Substitutions in a minibinder against a Bacillus Atg14 domain-containing protein

The target was an Atg14 domain-containing protein from Bacillus.

Target sequence: MIDVHCDSCSNPFYIRLQEQSHVKGVIETFFVCPHCGKRTTAAVTNHEVRKKIDELKTLRLEIGRADSEKEIDILRLKVDKLKAEIDEKMTDLKQRYGKR

Starting binder, 92 residues: MKLSKKEIEEIKKSLEIDENGNLTIPINGDETKTLTKKELENPESVLEAAELITIAAIAYAYNAFGNEDKPYHAVDYQMDALIELGWKLRHQ

The two are predicted to dock like this:
Amino acid sequence: MIDVHCDSCSNPFYIRLQEQSHVKGVIETFFVCPHCGKRTTAAVTNHEVRKKIDELKTLRLEIGRADSEKEIDILRLKVDKLKAEIDEKMTDLKQRYGKR
Amino acid sequence: MKLSKKEIEEIKKSLEIDENGNLTIPINGDETKTLTKKELENPESVLEAAELITIAAIAYAYNAFGNEDKPYHAVDYQMDALIELGWKLRHQ
Repeated sequence: MIDVHCDSCSNPFYIRLQEQSHVKGVIETFFVCPHCGKRTTAAVTNHEVRKKIDELKTLRLEIGRADSEKEIDILRLKVDKLKAEIDEKMTDLKQRYGKR
Repeated sequence: MKLSKKEIEEIKKSLEIDENGNLTIPINGDETKTLTKKELENPESVLEAAELITIAAIAYAYNAFGNEDKPYHAVDYQMDALIELGWKLRHQ
């Protein structure tokens, strides 16, 4: 069982993810320290980012079903590229809608 | 947003199979999910558990690394590692 320590008040707690809808289909996923109320943003997505996350799921299934490590290596390059695209877009969204 | 060598090793520790071949993942509060060896070998089973795995990865990233910018990166790393672990178990 893993508890975390709040980086504001140091009290231990278990993370419980919550969602908040923003404008333009943006969804923020966050958790709150139950002791001091500090809010921490875990992810911020929009429709485009969520579509890319679905594409990543498909690539991961292909890796899991691959017949050889050579096939995995090729698929991993595609995964890495898609992850970089997601990271870039999510970082921008987190700056706009998330708390630092 | 590169994970450090220490951060990668902490994530790998969270994915260790127990003596029975099972992986136990903390989910939410006191809740856990245990994936059997058979489930780990099935990529669909691993991905179906992905939403539940997300909390474990975020907790490790938050507690071990002390940064809010890496939690999704840790989720991605853990997910990739689990899929490849399942592949390796199937090809033993």

All structures and binding effects described here were computed, not measured.

Trial 1 introduced p.Pro71Leu, and the modelled interaction got much stronger. Pro71, in the binder's fourth helix, had made no stable contact, whereas leucine lay against target Phe31. The gain probably came from covering that aromatic ring, and perhaps from removing a proline from a helix. It came despite the loss of the salt bridge between binder Asp69 and target Lys94. This design became the template, the best so far and the basis for further substitutions.

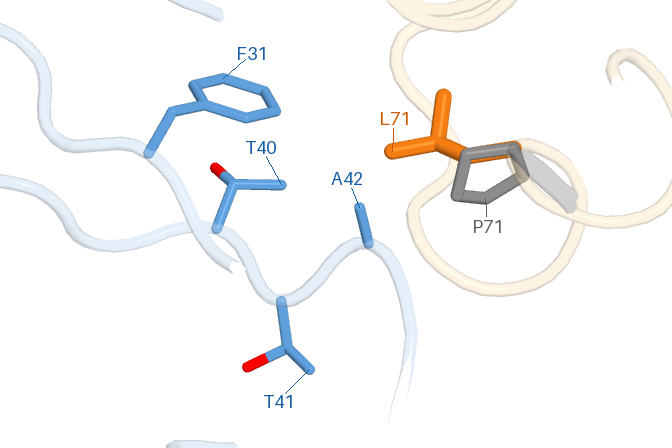
The p.Pro71Leu site with target Phe31, Thr40, Thr41 and Ala42, showing the old side chain in gray, the new one in orange and target residues in blue. Here and below, any dashes link polar atoms that lie close in one sampled model; the text goes by what most predictions agree on, which may be fewer bonds.

Trial 2 combined p.Leu47Gln + p.Asp76Gln + p.Ile83Trp, which was predicted to be tolerated. In the third helix, Gln47 gave up most of leucine's contact with target Lys57, Arg60 and Leu61. In the fourth, Gln76 replaced a salt bridge to target Arg60 with a hydrogen bond, while Trp83 kept touching Arg60 and traded Ile63 for Leu61 and Gly64. Losses and gains may have cancelled out. The template was unchanged.

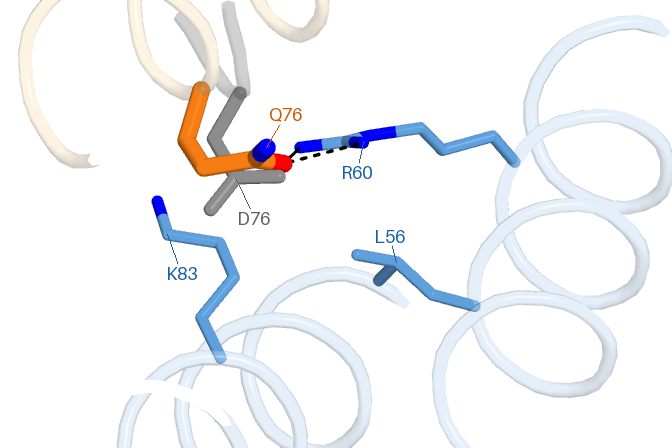
The p.Asp76Gln site with target Leu56, Arg60 and Lys83.

In trial 3, p.Thr32Asn + p.Glu44Ala + p.Asp80Ser had a strongly negative predicted effect and was dropped. Binder position 32, in the second strand, made no lasting contact either way. Ala44 lost the salt bridge to target Arg65, and Ser80 lost those to target Arg60 and Lys83. Removing acids from a basic surface was the likely cause, though this trial could not apportion the blame.

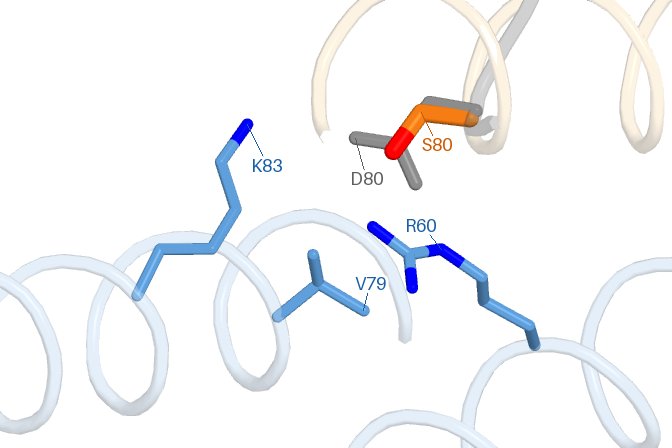
The p.Asp80Ser site with target Arg60, Val79 and Lys83.

With p.Val75Ile in trial 4, the modelled interaction got weaker, so valine stayed. Neither side chain at this fourth-helix position engaged the target, and binder Ile55 actually gained a contact with target Ile15. The contacts did not explain the result.

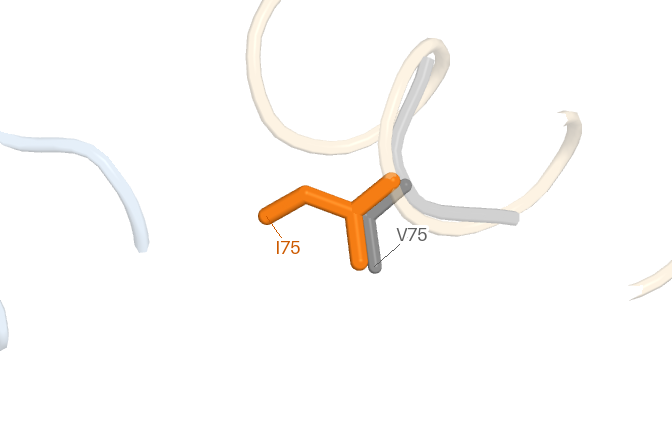
The p.Val75Ile site, with no target residue near enough to draw.

Trial 5 tested p.Glu44Pro, which was predicted to be damaging and was set aside. Glu44, early in the binder's third helix, had rested against target Leu61 and Arg65 and paired with the arginine's charge. Proline kept only the Leu61 contact. The lost salt bridge was a plausible reason, although proline also constrains the backbone.

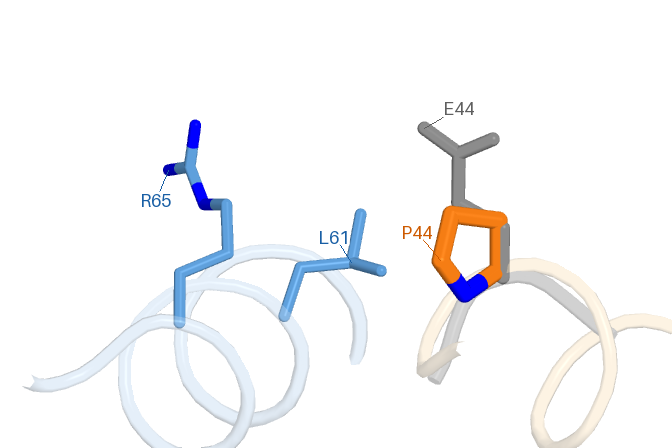
The p.Glu44Pro site with target Leu61 and Arg65.

For trial 6, p.Ile8Lys + p.Val46Ile + p.Leu52Lys, the predicted effect was positive. None of these positions, one in the first helix and two in the third, held a contact with the target before or after. Elsewhere, binder Asn28 picked up target Tyr14 and a hydrogen bond to the Ile15 backbone, and binder Asp76 formed a salt bridge with target Lys83, while binder Leu47 lost touch with target Arg60. The benefit therefore seemed indirect and could not be assigned to one substitution. All three were carried into the new template.

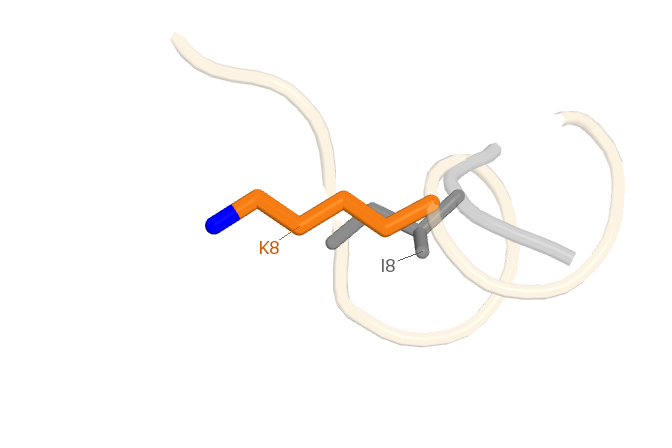
The p.Ile8Lys site, with no target residue close enough to show.

Trial 7 brought p.Asp69Pro + p.Leu71Val + p.Tyr72Arg into the fourth helix, and the modelled interaction got weaker. Pro69 removed the salt bridge to target Lys94, which had reappeared in the template, and the shorter Val71 no longer reached target Phe31. Arg72 kept tyrosine's contact with target Met90, lost Ile86 and formed a salt bridge with Asp87, from which binder His73 disengaged. Losing Phe31 fitted the lesson of trial 1, but was not isolated here. The set was discarded.

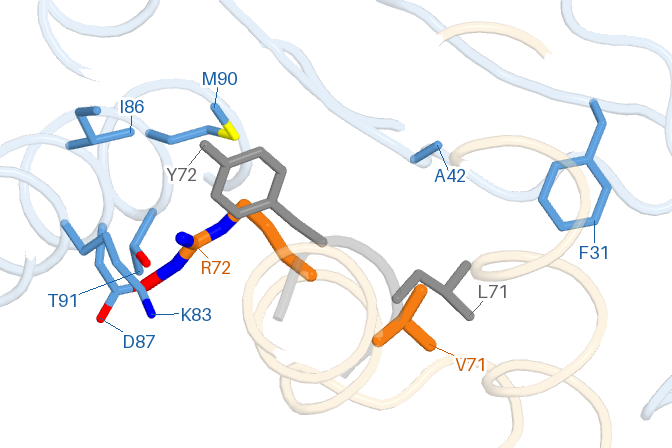
The p.Tyr72Arg and p.Leu71Val sites with target Phe31, Ala42, Lys83, Ile86, Asp87, Met90 and Thr91.

In trial 8, the predicted effect of p.Lys13Glu was neutral. This first-helix residue had no persistent contact with the target in either form, which probably explained why reversing its charge mattered so little. The template kept lysine.

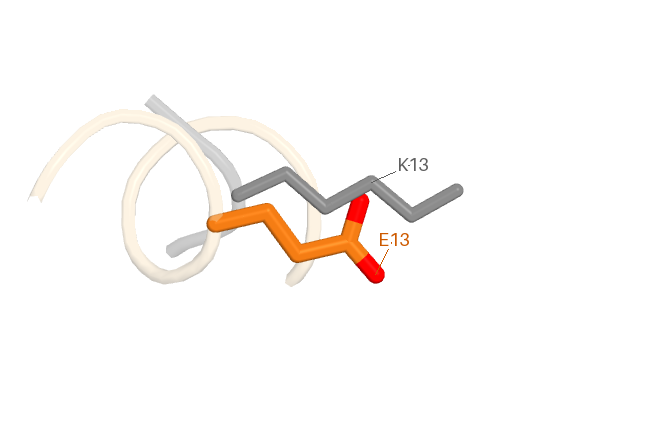
The p.Lys13Glu site, with no target residue within drawing range.

Trial 9, p.Ile58Lys + p.Tyr62Glu + p.Met79Asn, was predicted to be severely damaging. In the third helix, Ile58 had covered target Leu17 and Phe31, but lysine only grazed Ile2. Tyr62 had nestled among target Val4, Cys6, Asp7, Phe13 and Phe31, hydrogen bonding to both the side chain and backbone of Asp7, and glutamate kept none of this. Asn79, like methionine, touched target Arg60. The binder also shifted on the target. Putting charges onto a largely hydrophobic patch, with an acid near target Asp7, probably contributed. None of the three was retained.

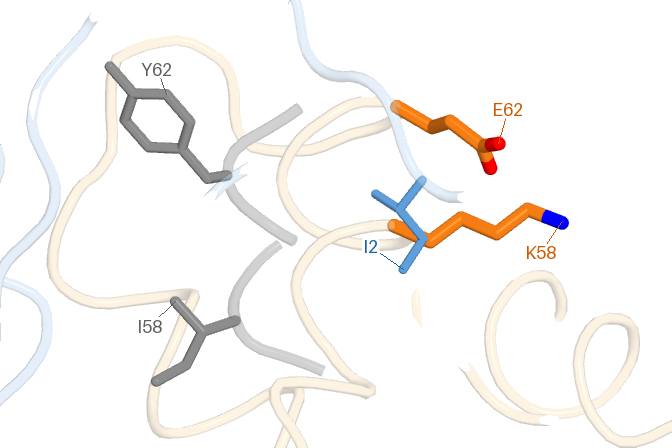
The p.Tyr62Glu and p.Ile58Lys sites with target Ile2, the old binder overlaid on the new pose.

Trial 10 made p.Asp69Asn, and the modelled interaction was essentially unchanged. The salt bridge from this fourth-helix residue to target Lys94 became a hydrogen bond, suggesting that a neutral polar partner was enough here. Aspartate remained in the template.

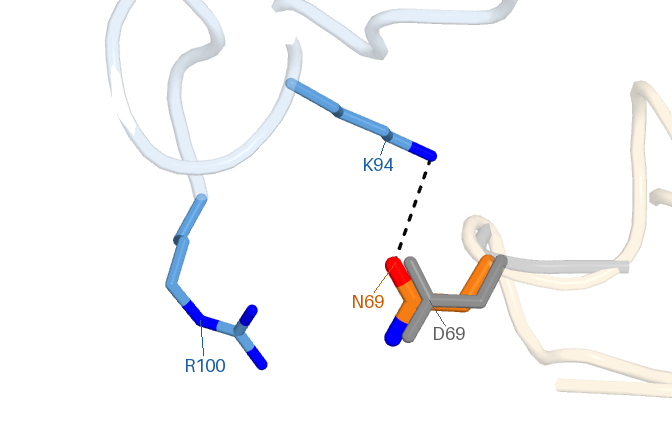
The p.Asp69Asn site with target Lys94 and Arg100.

The predicted effect of p.Glu44Gln + p.Tyr62Met + p.Glu68Asp in trial 11 was negative, and the set was not kept. Gln44 held onto target Leu61 but lost Arg65. Met62 still touched target Val4 and Phe31, but lost Cys6, Phe13 and the hydrogen bonds to Asp7. The shorter Asp68, in the fourth helix, no longer reached target Thr40 and Thr41, keeping only a backbone hydrogen bond to Lys94. Each substitution shed polar contacts, so any could have contributed.

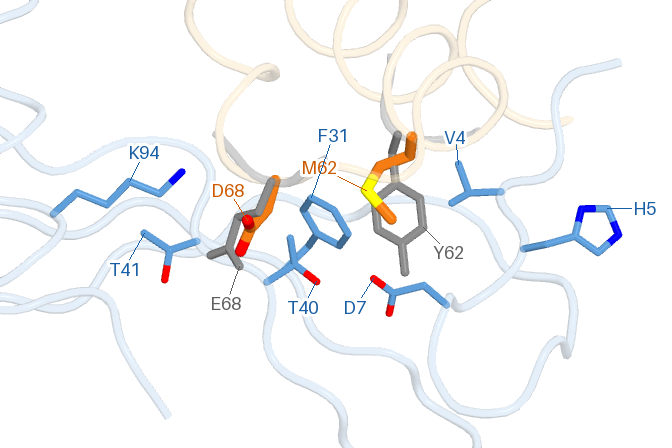
The p.Tyr62Met and p.Glu68Asp sites with target Val4, His5, Asp7, Phe31, Thr40, Thr41 and Lys94.

Trial 12 tested p.Asp80Tyr alone, and the modelled interaction got far weaker. Aspartate had bridged target Arg60 and Lys83, whereas tyrosine found no stable partner. Binder Asp76 also lost its backbone hydrogen bond to Arg60, and binder Asn28 let go of target Tyr14 and Ile15. The small acid seemed to anchor more than its own surroundings, and it stayed.

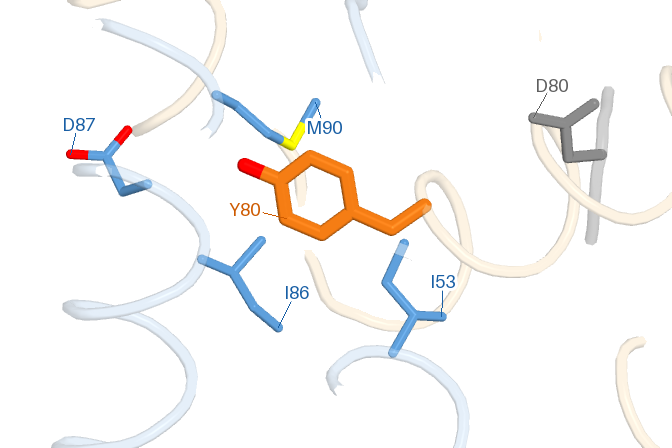
The p.Asp80Tyr site with target Ile53, Ile86, Asp87 and Met90, the old binder superimposed on the new pose.

In trial 13, p.Tyr72Thr was predicted to be tolerated, though it was not adopted. Threonine lost target Ile86, kept Met90 and added a hydrogen bond to the Ala42 backbone, while binder Asp76 lost its salt bridge to target Lys83. A large aromatic ring was apparently dispensable at this fourth-helix position.

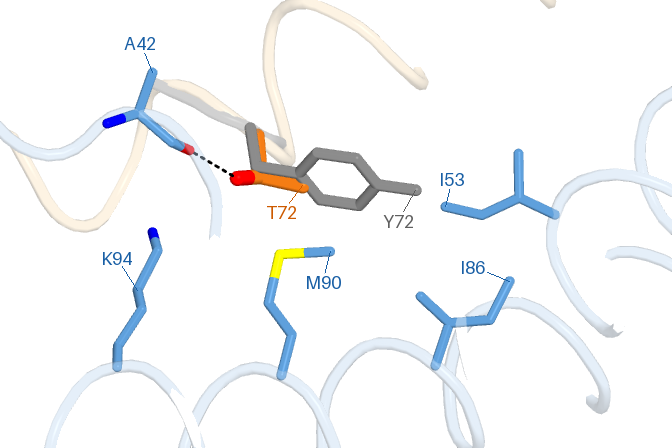
The p.Tyr72Thr site with target Ala42, Ile53, Ile86, Met90 and Lys94.

Trial 14 introduced p.Tyr62Arg, with a negative predicted effect. Arginine formed a salt bridge with target Asp7, hydrogen bonded to Thr40 and still touched Phe31, but it gave up Val4, Cys6 and Phe13. Binder Asn63 lost its hydrogen bond to the backbone of target His5, and binder Glu68 ended up near the like charge of Asp7. A complementary charge evidently could not replace the fit of the ring, so tyrosine was retained.

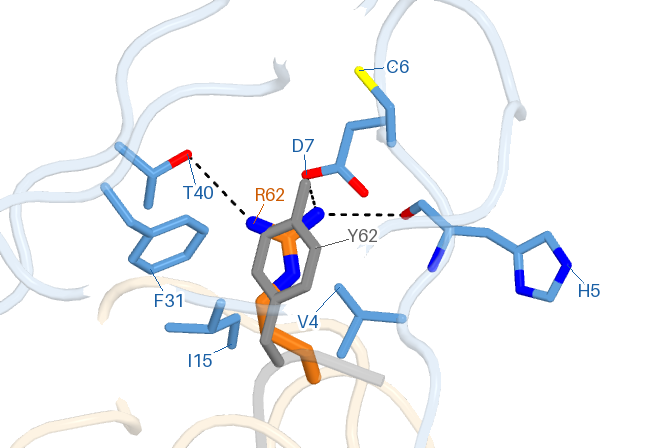
The p.Tyr62Arg site with target Val4, His5, Cys6, Asp7, Ile15, Phe31 and Thr40.

With p.Glu44Asp in trial 15, the modelled interaction held about level. Aspartate gave up the close packing against target Leu61 and Arg65 but preserved the salt bridge to Arg65. Proline had kept Leu61, lost the bridge and fared worse, so charge appeared to matter more than length here. The template kept glutamate.

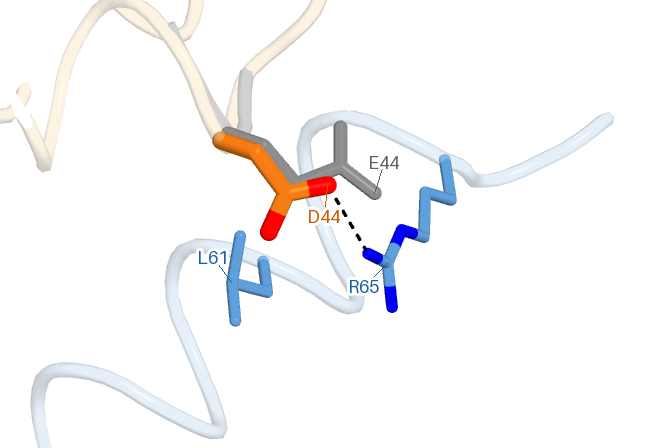
The p.Glu44Asp site with target Leu61 and Arg65.

Trial 16, p.Asp80Leu, was predicted to be highly damaging and was rejected. Leucine only brushed target Arg60, Ile63 and Val79, the salt bridges were gone, and binder Asp76 again lost its backbone hydrogen bond to Arg60. Although close to aspartate in shape, leucine offered nothing to the target's positive charges, which probably accounted for the loss.

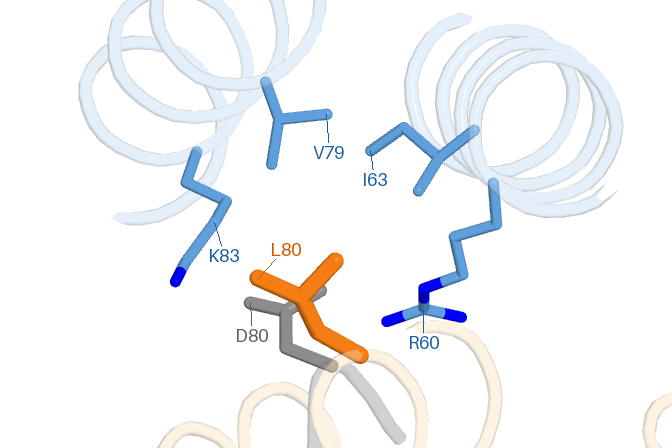
The p.Asp80Leu site with target Arg60, Ile63, Val79 and Lys83.

In trial 17, p.Ala59Lys had no clear predicted effect. Alanine in the third helix had made only faint contact with target Ile2, Val4 and Ile15, while lysine lay along Asp3 and Val4 without forming a salt bridge. The site apparently had room for a long side chain but did not reward this one. Alanine stayed.

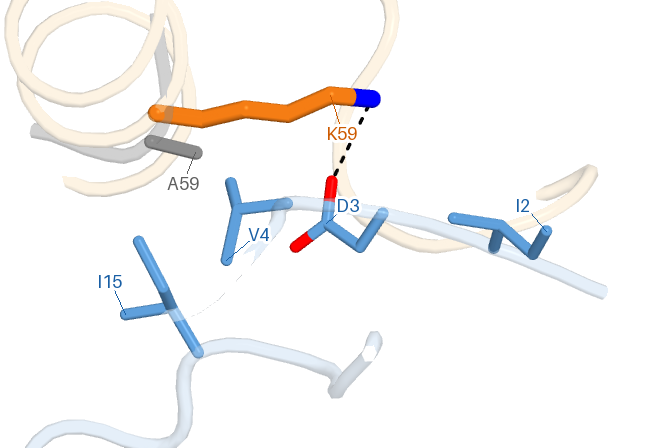
The p.Ala59Lys site with target Ile2, Asp3, Val4 and Ile15.

Trial 18 made p.Asn63Asp, also in the third helix, and it was predicted to be tolerated. Aspartate preserved the contact with target Val4 and the hydrogen bond to the His5 backbone, and added another to His5 itself. The similar shapes probably let either residue serve, and the extra bond brought no evident gain. The template did not change.

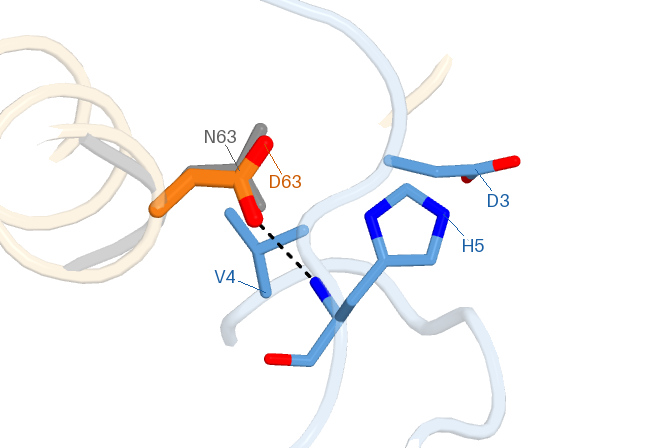
The p.Asn63Asp site with target Asp3, Val4 and His5.

With p.Asp80Trp in trial 19, the modelled interaction got much weaker, and aspartate was kept. Tryptophan did settle against target Leu56, Arg60, Ile63 and Val79, but the salt bridges disappeared, as did the backbone hydrogen bond from binder Asp76 to Arg60. Even broad hydrophobic contact seemed unable to compensate for leaving target Arg60 and Lys83 without this acid.

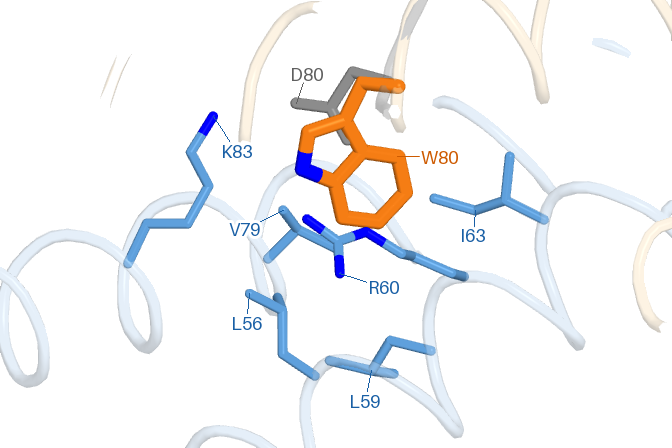
The p.Asp80Trp site with target Leu56, Leu59, Arg60, Ile63, Val79 and Lys83.

The best design overall was the template from trial 6, carrying p.Ile8Lys + p.Val46Ile + p.Leu52Lys + p.Pro71Leu. Its modelled interaction was far stronger than that of the starting binder, and its interface was predicted with confidence.

Final sequence: MKLSKKEKEEIKKSLEIDENGNLTIPINGDETKTLTKKELENPESILEAAEKITIAAIAYAYNAFGNEDKLYHAVDYQMDALIELGWKLRHQ

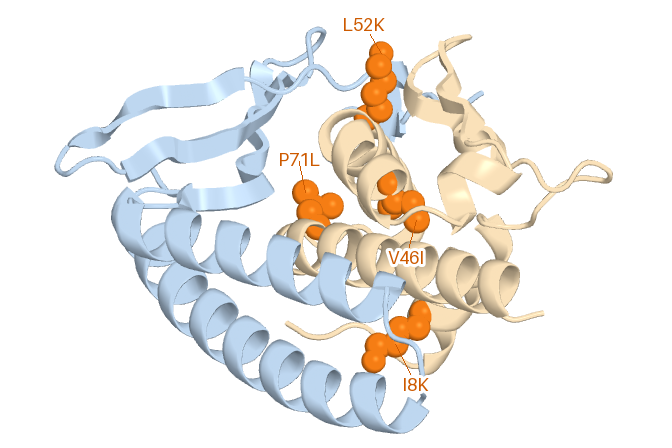
The whole final complex, with the target in pale blue, the binder in pale orange and side chains that differ from the start as orange spheres.

The predictions favored a binder that met the target's basic helical surface with acids. Binder Asp80, facing target Arg60 and Lys83, was the clearest case, since every design that replaced it did far worse. At binder position 44, either glutamate or aspartate served against target Arg65. Charge looked less important at position 69, where asparagine sufficed, and possibly at 76, where glutamine was tolerated within a combination.

Around target Phe31, the predictions favored hydrophobic coverage: leucine at binder position 71, tyrosine at 62, with its ring against the patch and hydrogen bonds to target Asp7, and probably isoleucine at 58. Binder positions 13, 59, 63 and 72 accepted the single substitutions tried. Binder Trp87 and Arg90 hydrogen bonded to the target backbone at Gly64 or Ala66, but were never varied. Away from the contacts, the predictions preferred Lys8, Ile46 and Lys52 as a set, and valine over isoleucine at 75. They argued against trading Asp80 for hydrophobic bulk, putting a charged residue in place of Tyr62, and having proline at 44 or 71.